The starting design was a 72-residue helical minibinder, set against a chromosome segregation ATPase-like protein from Aphanothecaceae. Every structure and binding effect described here was computed, and none was measured.

Target sequence: MNWYLVSCRPNKRDLFLKQLDFEIDKNQLGDLFLEKISPSDAMYKDMVLLQISDLSSARIHLKKIEQFQKIEARALSERQVQQFLG

Starting design: SKKKLSPEELKELRKFKRRFRELQKKYKNDPDGQYTLRLALRYYKDRFRDDPEFREFLKEVKKEEREEKKKQ

Predicted complex (target, then binder):
Amino acid sequence: MNWYLVSCRPNKRDLFLKQLDFEIDKNQLGDLFLEKISPSDAMYKDMVLLQISDLSSARIHLKKIEQFQKIEARALSERQVQQFLG
Amino acid sequence: SKKKLSPEELKELRKFKRRFRELQKKYKNDPDGQYTLRLALRYYKDRFRDDPEFREFLKEVKKEEREEKKKQ
Repeated sequence: MNWYLVSCRPNKRDLFLKQLDFEIDKNQLGDLFLEKISPSDAMYKDMVLLQISDLSSARIHLKKIEQFQKIEARALSERQVQQFLG
Repeated sequence: SKKKLSPEELKELRKFKRRFRELQKKYKNDPDGQYTLRLALRYYKDRFRDDPEFREFLKEVKKEEREEKKKQ
């Protein structure tokens, strides 16, 4: 399992997270989307860090979410996660 | 036809430019931090590509990257 950077439509991170929680609940995806962290820095206000067990499967479900924009294919290192978090 | 940013969007762009420069200095010798900045810049490119102020900023950043590579 790895950490990934996800971007949302402008100013829609909270709505994206609500839509993701709904998708996880509806389709029993707790073993696919393991953790969610929102960076506090304003530069990253439309971004979320997601811990994901399988990228290919996660993409299928993320694409259903209206506020989803992009997921970076390269997993983040622990140090890169720390840099997003400050 | 030109796309004009709202006053709020222009504030966001200017805050991004300032914060980008602060972190750019902080991460001068930090490849992991540099990578996080590249990802943030990619997001802002998608959003602000047609804005003249952003285009000028992007030219500055690319010119600086070329200058830095020449020192290697």

The binder's first helix gathered F16, R19 and L23 around the target's M43, while E12 and R19 formed salt bridges with target K45 and D41. Around the turn into its second helix, Y27, D30 and D32 met the target helix bearing R79, Q80 and Q83. The second helix then ran across the target, placing T36 against F84, L39 against L5, A40 against Y44, and Y43 among S7, D46 and M47.

## Trial 1: D30P, L37R, L39A, Y43N

Relative to the starting design, D30P, L37R, L39A and Y43N made the predicted interaction weaker. Proline gave up D30's bonds to target R79 and Q83, and alanine only grazed target L5 and F84. Asparagine lost Y43's hydrogen bonds, while R37 still lay against target M43. Any of the losses could have contributed.

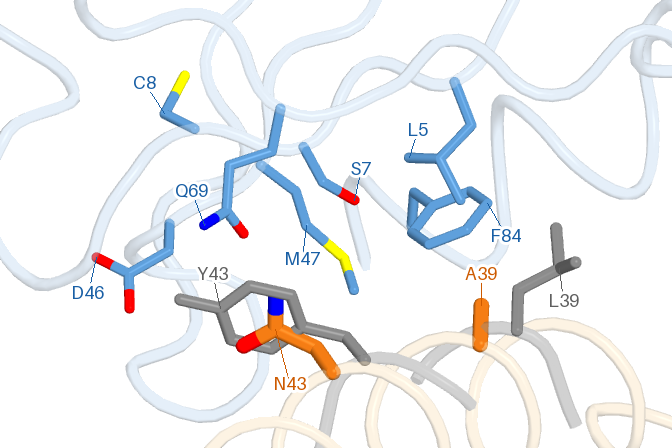
Y43N and L39A near target L5, D46, M47 and F84, with old side chains in gray, new ones in orange and target residues in blue. These views use one predicted model apiece and draw its polar contacts as dashes; a bond that most other predictions lack is treated as absent in the text.

## Trial 2: Y43R, D50E

The predicted effect of Y43R with D50E was much weaker binding. Arginine kept the hydrogen bond to the target's C8 backbone and found another to Q69, but lost the tyrosine's contacts with S7 and D46. Binder position 50 had no lasting contact either way, so the missing aromatic ring is a plausible explanation, though it was not isolated.

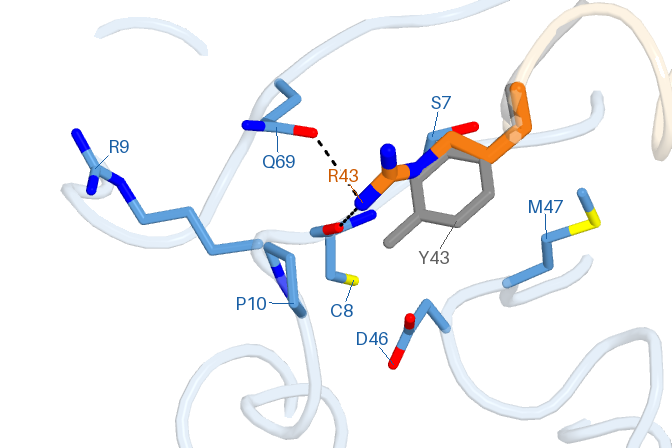
Y43R beside target S7, C8, D46, M47 and Q69.

## Trial 3: F16I, Y27R, Y35I, A40E

After F16I, Y27R, Y35I and A40E, the binder was expected to hold the target far more loosely than the running best did. No reliable bound arrangement emerged. The mutations removed rings that had touched target M43, Q83, R74 and Q80, and put a charge where alanine had sat against target Y44.

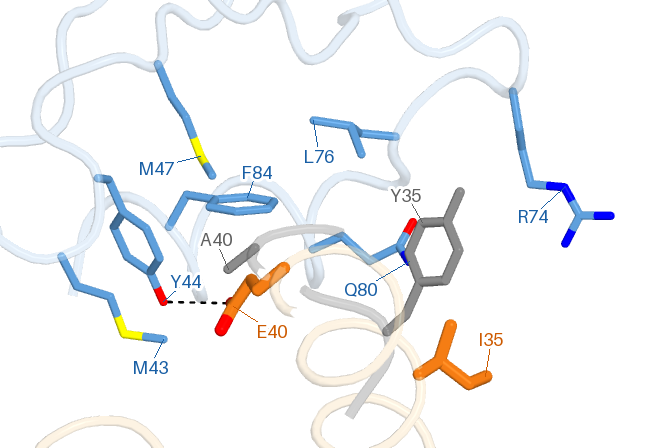
A40E and Y35I with target Y44, R74 and Q80.

## Trial 4: L37A, A40R

Set against the running best, the L37A and A40R variant was far inferior in predicted binding. It could not be placed on the target with confidence. Shortening L37 may have uncovered target M43, and arginine may have been too large for the space beside target Y44.

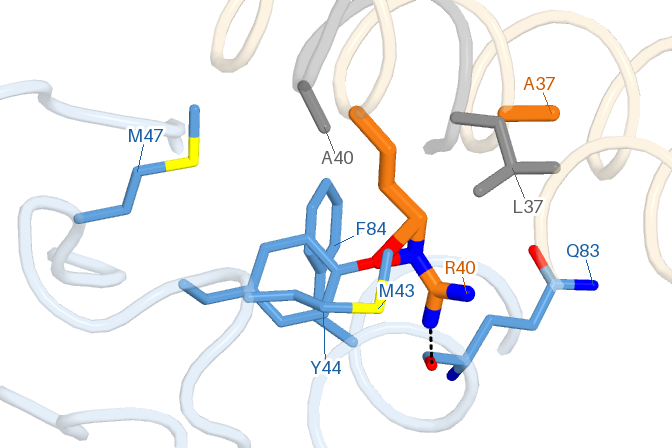
A40R and L37A near target M43 and Y44.

## Trial 5: G33S, Y43K

With G33S and Y43K, the modelled interface was much less stable, and the binder's placement became uncertain. Lysine cannot reproduce the flat ring and hydroxyl that Y43 had offered target S7, C8, D46 and M47. Serine also added bulk where glycine had just brushed target Q83.

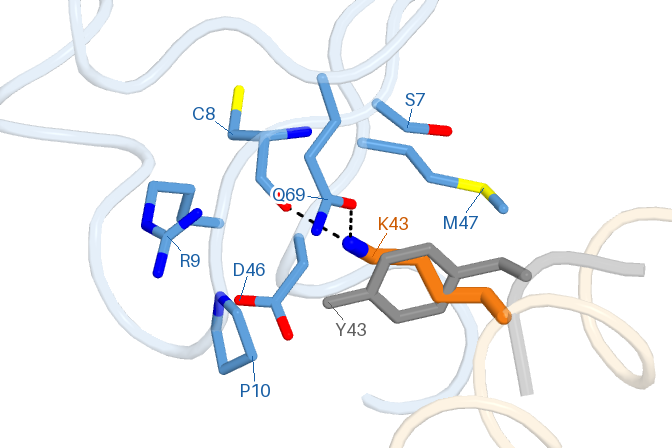
Y43K among target S7, C8, D46 and M47.

## Trial 6: L39A, R47E

Compared with the running best, L39A and R47E weakened the computed interaction greatly. Alanine still touched target E72 but no longer reached the hydrophobic L5 and F84. Glutamate lost R47's contact with target P10 and its salt bridge with target D46, which an acid would tend to repel. Elsewhere, binder Y27 let go of target Q83.

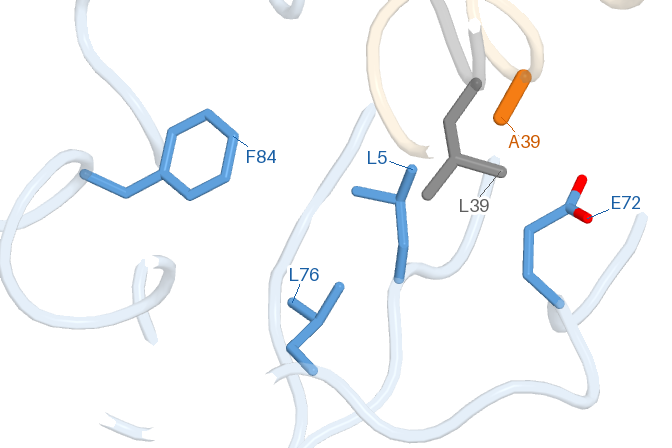
L39A facing target L5, E72 and F84.

## Trial 7: R19E, D32L

Binding was predicted to get much weaker with R19E and D32L. Reversing the charge at position 19 broke the salt bridge with target D41. Leucine stayed against target R79 but could neither pair with its charge nor hydrogen bond to Q80. The salt bridge from binder D30 to R79 went too.

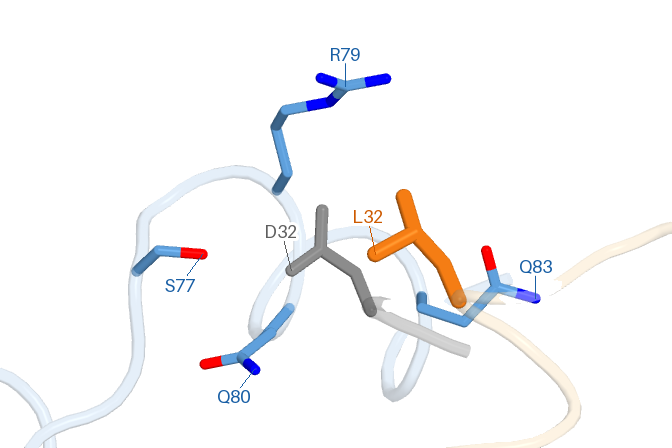
D32L beside target R79, Q80 and Q83.

## Trial 8: Q24F, Y27K

After Q24F and Y27K, the binder was predicted to grip the target more tightly than the running best did. Lysine kept the tyrosine's hydrogen bond and contact with target Q83, while position 24 stayed off the interface. Binder T36 gained contact with Q83, and L39 lost touch with target F84. These small shifts do not clearly explain the gain. Both mutations were carried forward in the new running best.

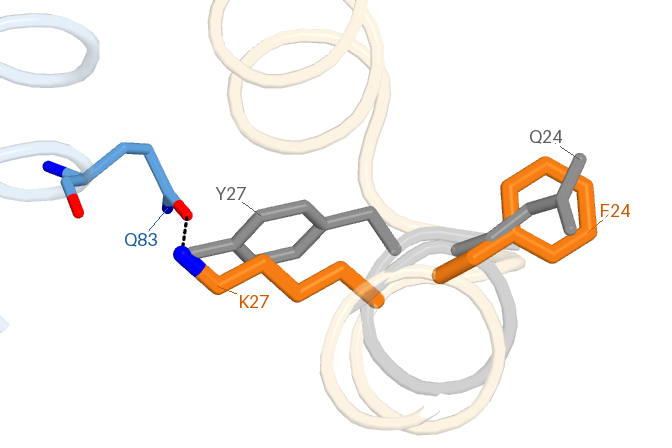
Y27K and Q24F with target Q83.

## Trial 9: D32Q, T36L

The D32Q and T36L variant fell far below the running best in computed binding. Glutamine found a hydrogen bond to target S77 but surrendered the salt bridge with R79 and the hydrogen bond to Q80. Leucine kept target Q80 and F84 and lost Q83. The missing charge, the extra bulk or both may have been responsible.

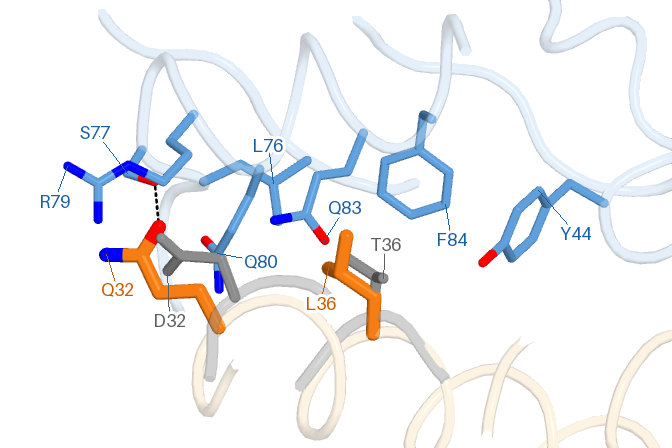
D32Q and T36L along target S77, R79, Q80, Q83 and F84.

## Trial 10: L13K, R42K

The modelled interface after L13K and R42K was about as stable as before. Lysine preserved arginine's salt bridge with target E72 and its closeness to the like-charged target K70, suggesting that either basic residue serves here. Binder position 13 made no lasting contact. Neither mutation was kept.

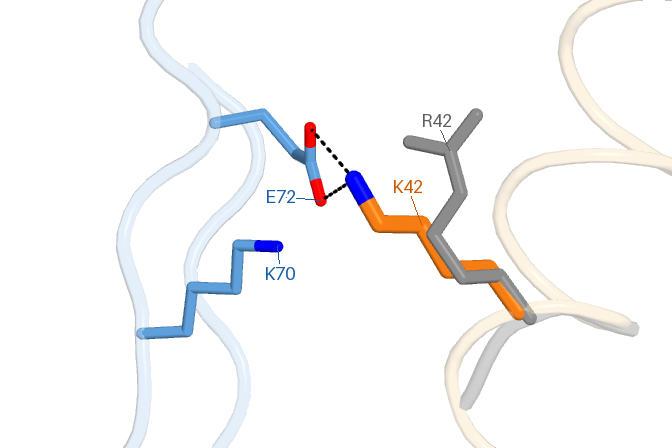
R42K near target K70 and E72.

## Trial 11: T36V, K70A

Relative to the running best, T36V and K70A made the predicted interaction neither stronger nor weaker. Valine, shaped like threonine but without the hydroxyl, retained target Q80, Q83 and F84 and added Y44, while binder K27 eased away from Q83. The binder's own K70, on its third helix, lay outside the interface. The running best stood.

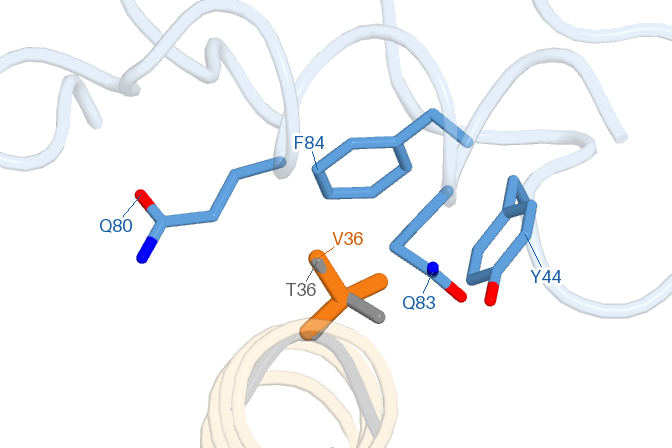
T36V among target Y44, Q80, Q83 and F84.

## Trial 12: E12A, R19A, L39K, R42W

The expected result of E12A, R19A, L39K and R42W was far weaker binding. The alanines removed salt bridges with target K45 and D41, and tryptophan abandoned the one with E72. The new K39 paired with E72 instead and still touched target L5, but that apparently could not compensate.

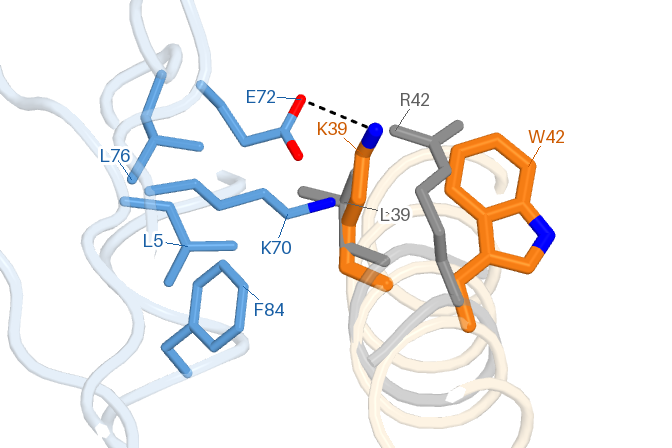
L39K and R42W with target L5, K70 and E72.

## Trial 13: F20L, L23Y, K27V, D30L

With F20L, L23Y, K27V and D30L, the binder's predicted hold was much looser than that of the running best. There was no dependable complex to inspect. Valine and leucine cannot make the side-chain hydrogen bonds that K27 and D30 could offer target Q83, and the other mutations may have disturbed the fit around target M43.

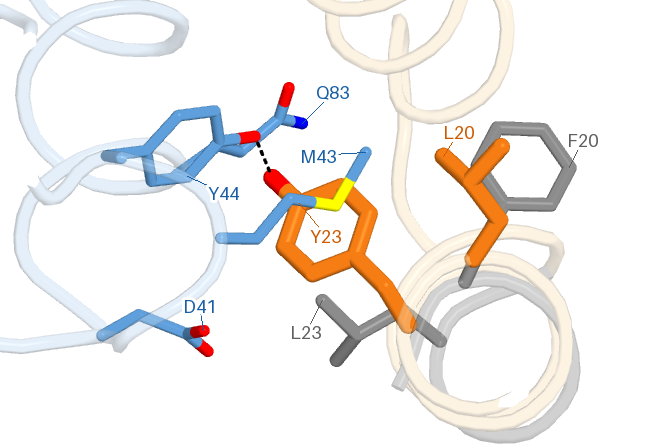
L23Y and F20L near target D41, M43 and Y44.

## Trial 14: E8D, K63R

Set beside the running best, the E8D and K63R variant was indistinguishable in predicted binding. Both mutations preserved charge, and neither position engaged the target before or after. They were not carried forward.

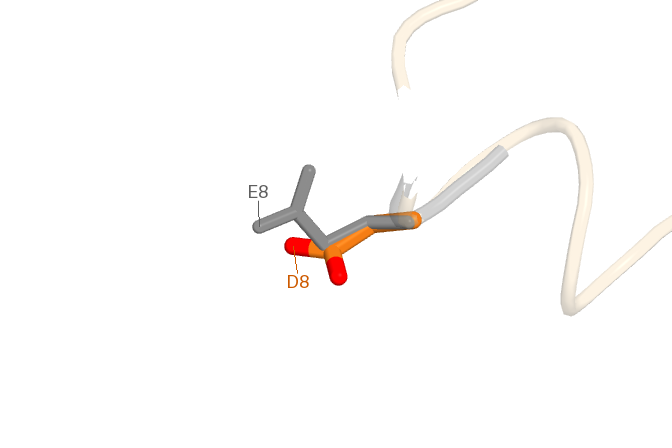
E8D, with no target residue close enough to draw.

## Trial 15: K27F, G33S, L37M, L39M

The computed interface was less stable after K27F, G33S, L37M and L39M. Phenylalanine lost the hydrogen bond to target Q83, although S33 supplied another. Both methionines kept the leucines' contacts, and M37's backbone bonded to target Y44. However, binder D32 lost contacts with target R79 and Q80, and R19 slipped off target M43, which may have outweighed the additions.

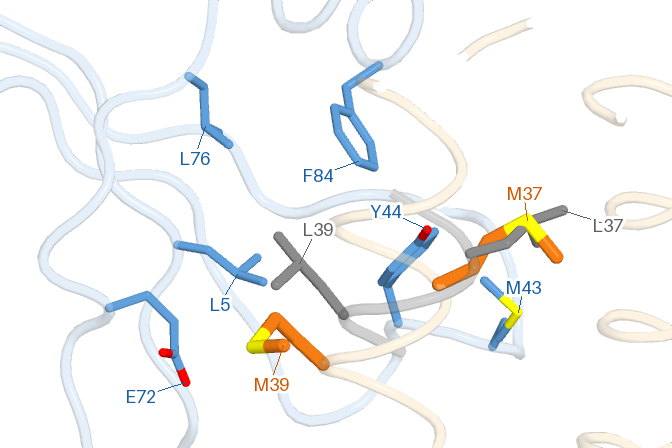
L39M and L37M with target L5, M43, Y44 and E72.

## Trial 16: L23I, A40S

Against the running best, L23I and A40S weakened the predicted interaction. Isoleucine still met target M43 and serine still met target Y44, so the contacts leave the drop unexplained. Both new residues favor helices less than those they replaced, which may have mattered.

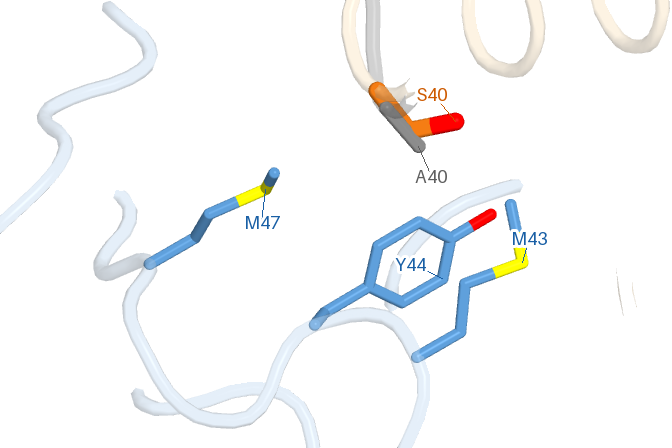
A40S beside target M43, Y44 and M47.

## Trial 17: K11A, K15M, T36V, R42K

The predicted effect of K11A, K15M, T36V and R42K was stronger binding. Methionine settled against target A42 and M43, where K15 had made no lasting contact, while position 11 stayed clear of the target. V36 again reached target Y44, K42 lay against target E72 and paired with it, and binder D46 gained a salt bridge with target K70.

T36V and R42K had each appeared in a neutral trial, so the added hydrophobic contact at position 15 is an attractive explanation, but no variant isolated it. All four mutations entered the running best.

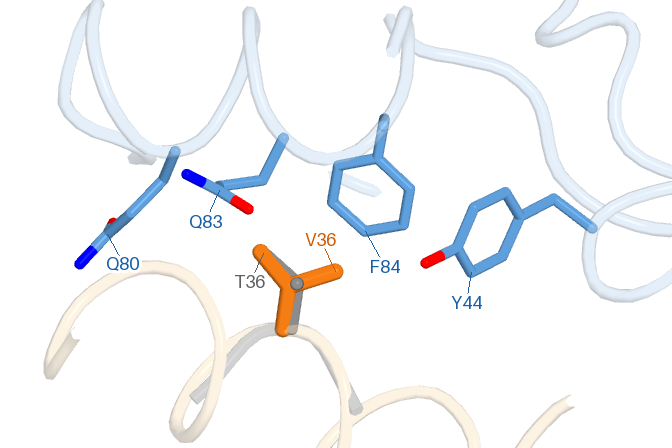
T36V against target Y44, Q80, Q83 and F84.

## Trial 18: V36A, L37F, Y43P, R47K

After V36A, L37F, Y43P and R47K, the binder was expected to hold on far more loosely than the running best. Alanine retained only target F84, and lysine did not take over R47's contacts with target P10 and D46. Proline lost Y43's hydrogen bonds and probably strained the helix. F37 did rest against target M43, but binder M15 and R19 came away from it.

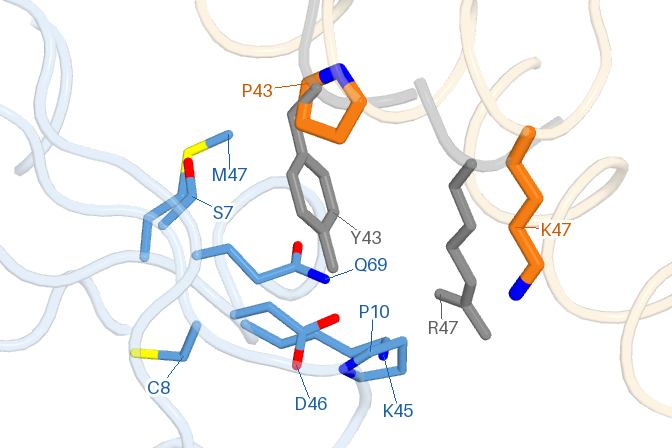
Y43P and R47K near target C8, P10, D46 and M47.

## Trial 19: E8R, D32N, Y35N, R47V

The E8R, D32N, Y35N and R47V variant was far inferior to the running best in modelled binding. N32 lost the hydrogen bond to target Q80, and N35 gave up target R74 and only skimmed Q80. Valine could not replace R47's salt bridge with target D46. Position 8 merely brushed target N11, as before.

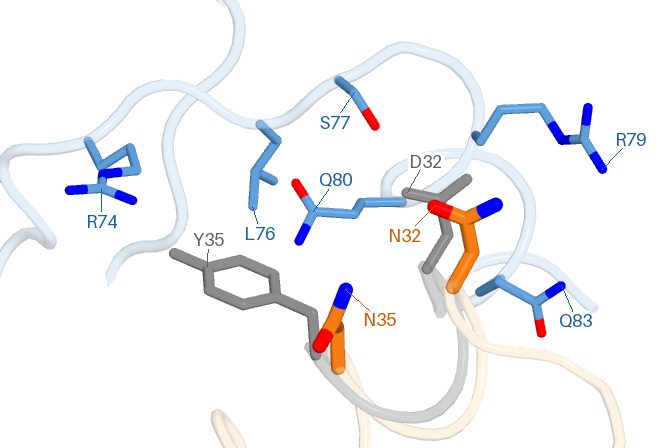
D32N and Y35N beside target R74, R79 and Q80.

## The final design

The best design overall came from trial 17. It carried K11A, K15M, Q24F, Y27K, T36V and R42K, and was predicted to bind better than the start, with a confidently modelled interface.

Final sequence: SKKKLSPEELAELRMFKRRFRELFKKKKNDPDGQYVLRLALKYYKDRFRDDPEFREFLKEVKKEEREEKKKQ

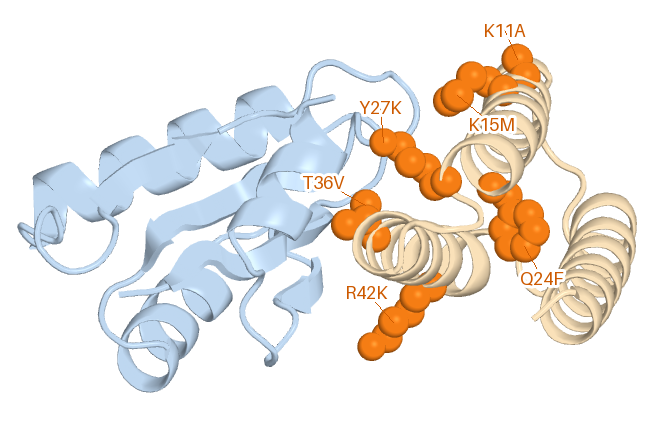
The whole final complex, with the target in pale blue, the binder in pale orange and side chains that differ from the start as orange spheres.

## What this target wants

Mutations always came in groups, so preferences at single positions are inferences. On the binder's second helix, the predictions favor tyrosine at 43, hydrogen bonded to target D46 and the C8 backbone, and alanine at 40 against target Y44. Every variant that replaced either fared worse. They also favor tyrosine at 35, a compact valine or threonine at 36, and leucine at 39. On the first helix, they favor hydrophobic side chains at 15, 16 and 23 around target M43.

Around that core, the predictions favor matched polar partners: binder E12 for target K45, R19 for D41, either basic residue at 42 for E72, and R47 for D46. Aspartate at 32 suits target R79 and Q80, and hydrogen-bonding side chains at 27 and 30 suit Q83. They argue against removing or reversing those charges, putting bulky or polar residues at 40, shrinking 39, or giving up the ring at 43.